User: What surface does this minibinder cover on its target, a DUF1440 domain-containing protein from Burkholderiales?

Target sequence: MHPYLKDIVSGSLAGGLSMLVLALRGRAEKGSAVAPLNAPSHWLHGERALRQTRPSWRYTATGALIHHASALMWGGIFNRLIGKRGPATHPAKLAAGAAVMTAVAALVDFKMVPERLTPGFQHHLSRKSLVLTYGAFAAGLALAAMATRAQASRDGKTVQ

Starting binder: SKEEAKLLLKLLYLASQYFVDPSEEIKEKIKEVMSEFGISEEEQEFLIAFLEVEGSFFTNEEQKKEYLKYVKAFIEALEEDI

Structure prediction before any mutation:
């Protein structure tokens, strides 16, 4: 598989699954499934984005794109780290690597970047909901790696 | 709650399938679960559109088959713990 396609698949799974948890927890905690998705658009729209609770092209699509782009970045970094471990890596190590990568991403997202570059949805969601969201992100990274690794391992086994 | 956890797992399983098999059957099941959580039809439209974009990057049929095997095993393992 081409390296960039692998990064895109990993980021898409992590971003998609975490997006669903964001929506469910936003509905449960704030009465709006899209408020956590609107929040990342505060990179472009400022604090007004943090008050948006309805779907819109201006806030919801922009927020989702920013979330997706961030997921692609972390997926690419994760895939570079897995490449150093070799193609025959056991699935449990892939899951552990995904968990570690996700913890690093959460640290960066909430403690290291300026407030403008935070995801924004930490203003809507409890710590429990944030843990669930990043858990779904980690699951997405692990599932993508397991699917890709199984394919590569089979292909590499026949070479001599 | 247990019921909410089971619905969340069902949604994640359906979405994981939808990424590689964007059929109308699975889409309708996803909408049913979203409706059970109280998500509006307008919000569902946006969420489903992004699921379709996220899934559009799966083009390798062998990778899709391997992916579905791990999704099924993962979900079944989680259901045993509930």
């Amino acid at each position: 598989m081409h390296p960039y396609l692998k990064d895109i698949v990993s980021g898409s799974l992590a971003g998609g699954l975490s997006m669903l948890v964001l929506a469910l927890r936003g509905r449960a905690e704030k009465g709006s499934a899209v408020a956590p998705l609107n929040a990342p658009s505060h990179w472009l729209h400022g604090e007004r984005a943090l008050r948006q609770t309805r779907p819109s092209w201006r806030y919801t699509a922009t927020g989702a794109l920013i979330h997706h782009a961030s997921a692609l970045m972390w997926g690419g970094i994760f895939n570079r780290l897995i490449g150093k471990r070799g193609p025959a890596t056991h699935p449990a190590k892939l899951a552990a690597g995904a968990a570690v990568m996700t913890a690093v991403a959460a640290l960066v997202d909430f403690k290291m970047v300026p407030e403008r570059l935070t995801p924004g949805f930490q203003h809507h969601l409890s710590r429990k909901s944030l843990v669930l969201t990043y858990g779904a992100f980690a699951a997405g990274l692990a599932l993508a790696a397991m699917a890709t690794r199984a394919q590569a391992s089979r292909d590499g086994k026949t070479v001599q | 709650s247990k019921e909410e956890a089971k619905l969340l797992l069902k949604l994640l399983y359906l979405a994981s399938q939808y990424f590689v098999d964007p059929s109308e059957e699975i889409k309708e099941k996803i909408k049913e679960v979203m409706s059970e959580f109280g998500i509006s039809e307008e919000e569902q439209e946006f969420l489903i559109a992004f699921l379709e974009v996220e899934g559009s990057f799966f083009t390798n049929e062998e990778q899709k088959k391997e992916y579905l095997k791990y999704v099924k095993a993962f979900i079944e393992a989680l259901e045993e713990d509930i």

Reply: It covers a largely hydrophobic, helical surface that includes target L13, M19, L20, L24 and L143, along with loops around A33 and P55. All structures and outcomes here come from computed predictions, not measurements.

User: How does the binder with E42F and L51Y compare with the starting design in affinity?

Reply: It is predicted to fall far short, with no reliable pose. Both positions lie on binder helix 3, where E42 rests against target P55 and L51 against target M19 and L20. The larger rings may not fit there.

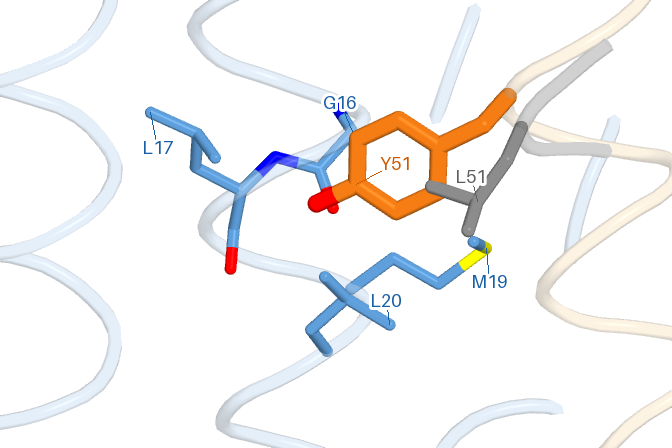
L51Y overlaid on the earlier pose near target M19 and L20, with the old side chain gray, the new one orange and target residues blue. Only one of the repeated predictions is pictured each time, with dashes for its possible hydrogen bonds; a bond that most other predictions lack is treated as absent in the text.

User: Do F46Y and F50M leave binding unchanged?

Reply: No, predicted binding goes down, and the pose becomes uncertain. On helix 3, F46 covers target P55, S56 and T60, while F50 covers target M19 and A64. An added hydroxyl or a flexible chain in place of a ring may disturb this packing.

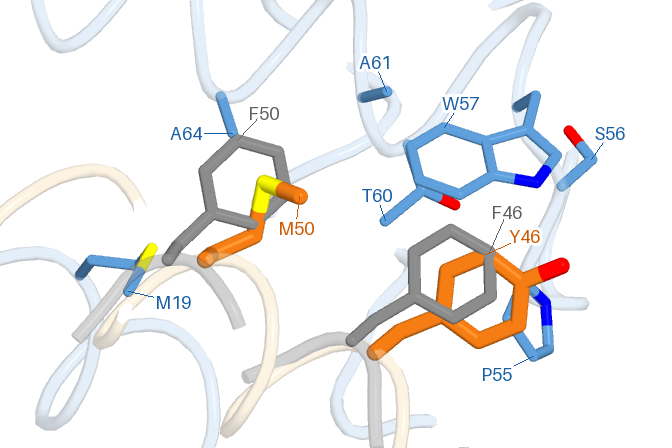
F46Y and F50M near target M19, P55, T60 and A64.

User: If we swap in E54S and V71S, does the binder hold on any differently?

Reply: Yes, it is predicted to hold on far better, making this the running best. E54 on helix 3 hydrogen-bonds to target S12 and H68, which serine only grazes. On helix 4, S71 largely gives up valine's contact with target L143, and binder Y67 takes it up. Perhaps burying glutamate's charge costs more than its hydrogen bonds repay, though either edit could drive the gain.

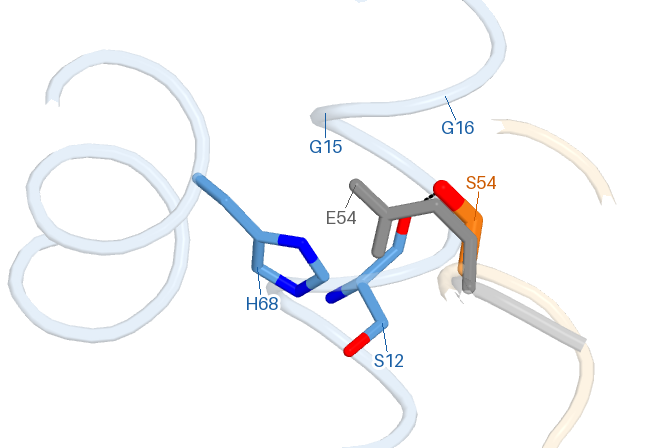
E54S near target S12, G15, G16 and H68.

User: Should I prioritize adding E4Q and N60T?

Reply: No, predicted binding falls. E4 on helix 1 forms a salt bridge with target R25, which neutral glutamine cannot keep. Loop position 60 only brushes the target either way. Binder E66 also loses its salt bridge to target R154, so weaker charge pairing is a plausible cause.

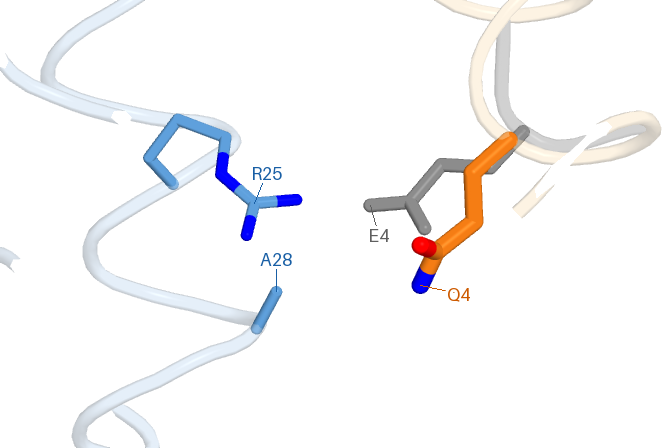
E4Q beside target R25 and A28.

User: How does the design with L8A and L11I compare with the running best?

Reply: Its predicted affinity is much lower. On helix 1, L8 lies against target L24, which alanine scarcely reaches, while I11 keeps leucine's contacts with target L20 and L24. Poorer coverage of this hydrophobic patch may be responsible.

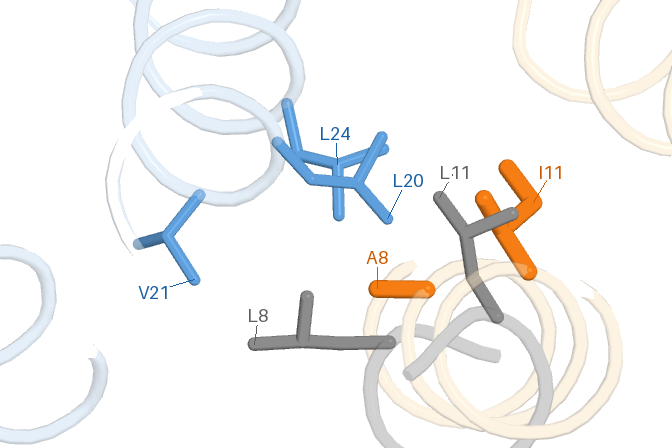
L8A and L11I near target L20, V21 and L24.

User: Is binding unchanged with F37W and Y70F?

Reply: No, it is predicted to drop sharply. W37 on helix 2 keeps phenylalanine's contact with target L24 and leans on target R27, but hydrogen-bonds to the backbone of L24 instead of to R27. Position 70 on helix 4 stays against target M146. Binder Q63 loses packing on target T148 and Q151, yet these shifts do not clearly explain so large a drop.

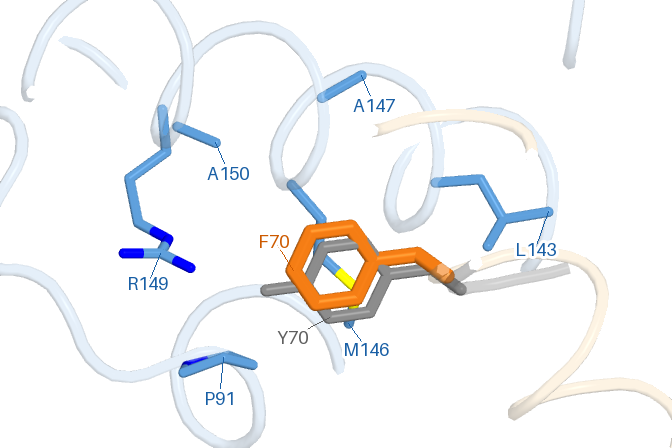
Y70F near target P91, M146 and R149.

User: Would swapping in Q63V and Y70W change the binder's hold?

Reply: Yes, the modelled hold is far weaker. On helix 4, valine sits against target A147 and T148 but cannot make glutamine's hydrogen bond to target Q151. W70 keeps target M146 and reaches P91, while binder E66 loses its salt bridge. The lost polar contacts may outweigh the added packing.

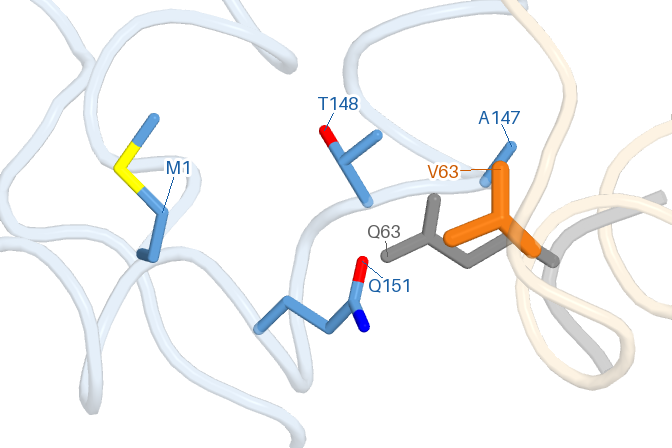
Q63V near target A147, T148 and Q151.

User: Should L8F and F46W be a priority when choosing binders to make?

Reply: Yes, predicted binding rises, and this becomes the running best, keeping E54S and V71S. F8 extends from target L24 to V21. W46 retains target P55, S56 and T60 and adds W57 and A61. Although binder L12 loses its packing, both larger rings cover more surface, which probably helps. Their separate shares are unknown.

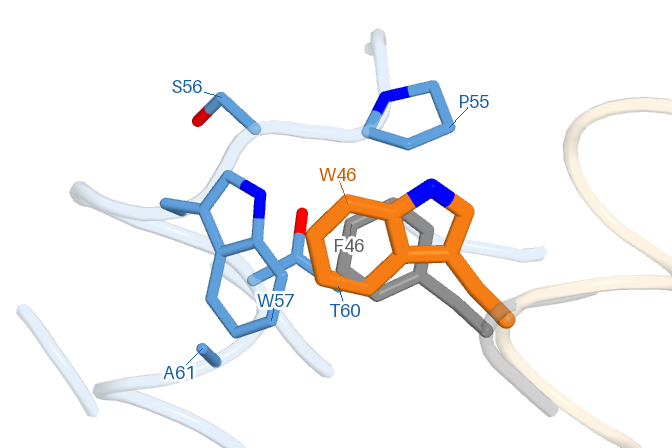
F46W among target P55, S56, W57, T60 and A61.

User: How do F37M and Q63Y measure up against this new running best?

Reply: They fall well below it in predicted affinity, with no dependable pose. The edits remove the ring that meets target L24 and the glutamine that now hydrogen-bonds to target T148. Either loss could matter.

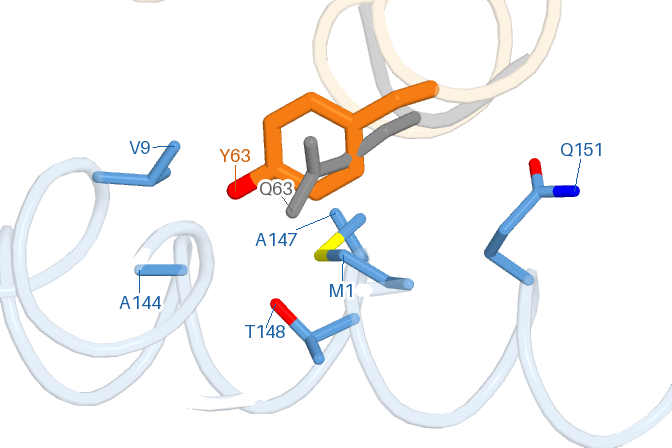
Q63Y near target A144, A147, T148 and Q151.

User: Do L47I and F57A leave binding as it is?

Reply: Yes, predicted binding is about the same, so the running best stays. I47 on helix 3 keeps leucine's contact with target A23 and adds M19. In the following loop, F57 touches target I8 and S12, whereas alanine touches I8 and V9. The ring seems dispensable, unless the other edit offsets its loss.

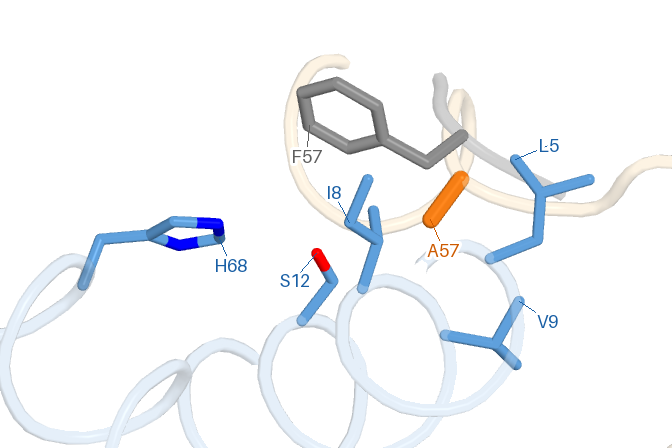
F57A near target I8, V9 and S12.

User: With E61P and Q63Y swapped in, does the binder hold differently?

Reply: Yes, it is predicted to lose much of its hold. Position 61 on helix 4 makes no lasting target contact in either form. Y63 spreads over target M1, V9, A147 and T148, trading the T148 hydrogen bond for one to the backbone of A144, while binder Y67 leaves target L143. The ring may displace neighboring contacts, and proline may also alter the helix.

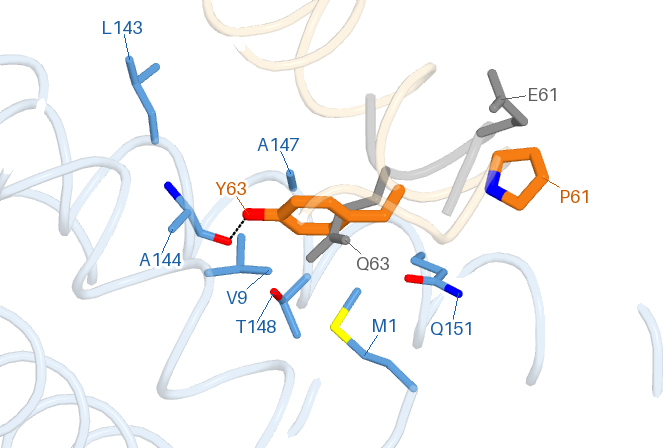
E61P and Q63Y near target M1, V9, A144 and T148.

User: Should I put the design with F8I and E43F high on my list?

Reply: No, predicted binding falls steeply and no trustworthy pose emerges. F8I removes the ring over target V21 and L24. E43 on helix 3 nestles against target A33, V34 and P55 and hydrogen-bonds to the A33 backbone, which a phenylalanine side chain cannot do.

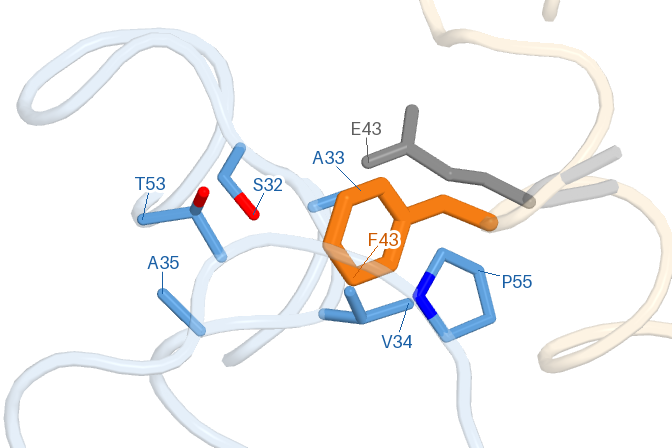
E43F overlaid on the earlier pose near target A33, V34 and P55.

User: Where do E43W and Y67H stand relative to the running best?

Reply: Far behind in predicted affinity, again without a settled pose. Tryptophan puts bulk where glutamate bonds to the target loop. On helix 4, Y67 spans target L13 and L143, and the smaller, more polar histidine may suit those leucines poorly.

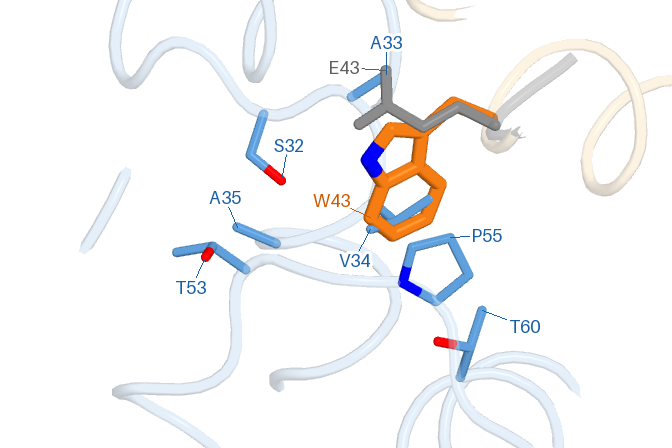
E43W overlaid on the earlier pose near target A33, V34 and P55.

User: Does binding stay the same with E43V and W46D?

Reply: No, computed binding drops greatly, and the pose is unresolved. Valine also lacks glutamate's hydrogen-bonding group, suggesting that bulk is not the whole problem at position 43. However, aspartate replaces the broad ring over target P55 and W57 with a small charged group, which could be enough alone.

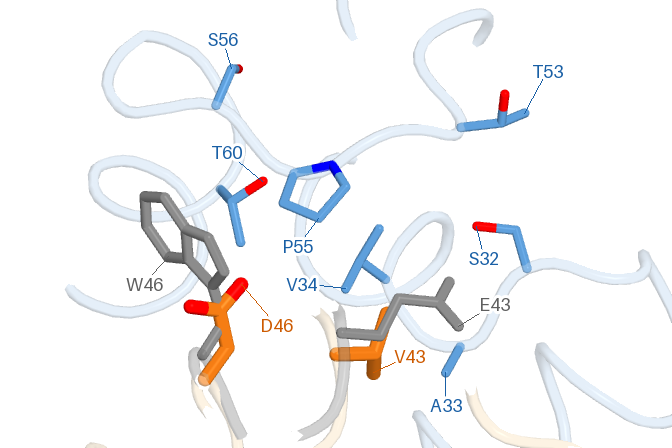
E43V and W46D overlaid on the earlier pose near target A33, V34, P55 and T60.

User: If we swap in A15I and E62Y, is the hold any different?

Reply: Yes, it is predicted to weaken. Position 15 on helix 1 only skims target L17 and L20 either way. On helix 4, E62 touches target Q151 and R154, but tyrosine keeps only Q151, and binder Q63 loses its hydrogen bond to target T148. A negative charge may suit the arginine's neighborhood better.

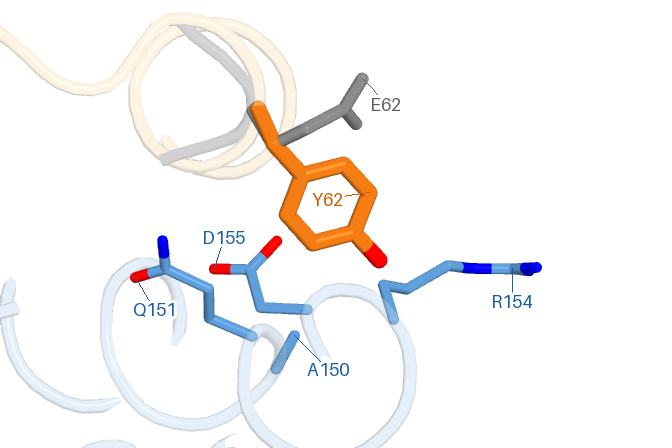
E62Y near target Q151, R154 and D155.

User: Are L11F and W46M worth prioritizing?

Reply: No, expected binding is far lower. F11 keeps target L20 but loses L24. M46 retains target P55, W57 and T60 but loses S56 and A61. Binder F50, L51 and F58 also shed contacts, suggesting a poorer fit across the interface.

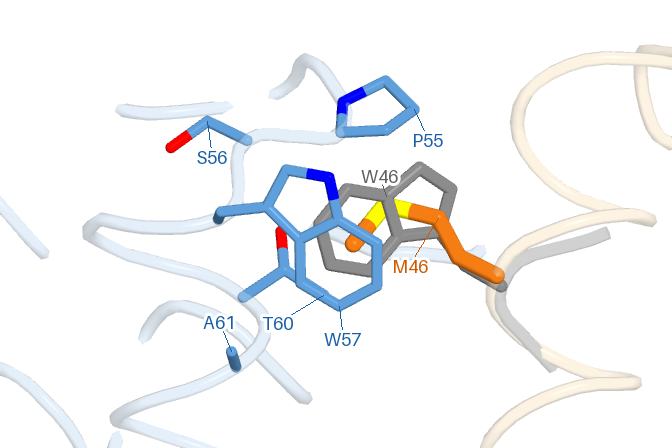
W46M among target P55, S56, W57, T60 and A61.

User: Which design is best overall, and what does this target want?

Reply: The best carries L8F, F46W, E54S and V71S. It is predicted to bind far better than the start, with a confidently modelled interface.

Its sequence is: SKEEAKLFLKLLYLASQYFVDPSEEIKEKIKEVMSEFGISEEEQEWLIAFLEVSGSFFTNEEQKKEYLKYSKAFIEALEEDI

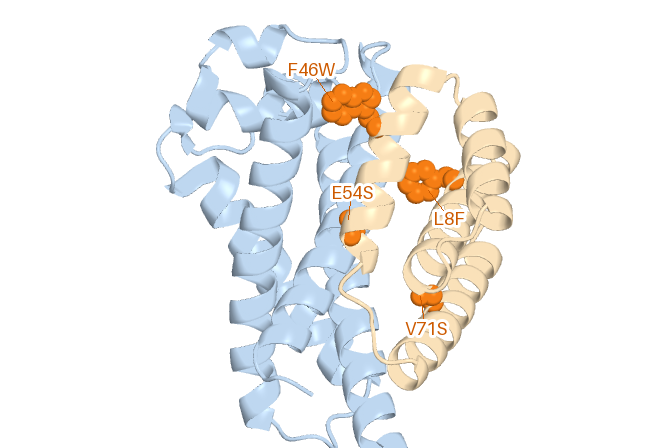
The whole final complex, with the target pale blue, the binder pale orange and side chains that differ from the start as orange spheres.

Since the edits come in pairs, preferences at single positions remain inferences. The predictions favor broad hydrophobic coverage: binder F8, L11 and F37 around target L24, W46 over the target's P55 to A61 stretch, F50 and L51 alongside, and Y67 across target L13 and L143. Binder F19, F58, Y70 and F74 add further aromatic packing.

They also favor specific polar partners: binder E43 at the target A33 backbone, Q63 at target T148, and E62 and E66 near target R154. Small serines are preferred at binder positions 54 and 71, at least together, while 47 and 57 appear tolerant.

The predictions argue against replacing binder E43 or Q63 with hydrophobic or aromatic residues, shrinking positions 8 or 46, or removing the negative charges near target arginines. Extra bulk is favored only in some places, since designs with larger side chains at binder positions 11, 37, 51 or 70 all fare worse.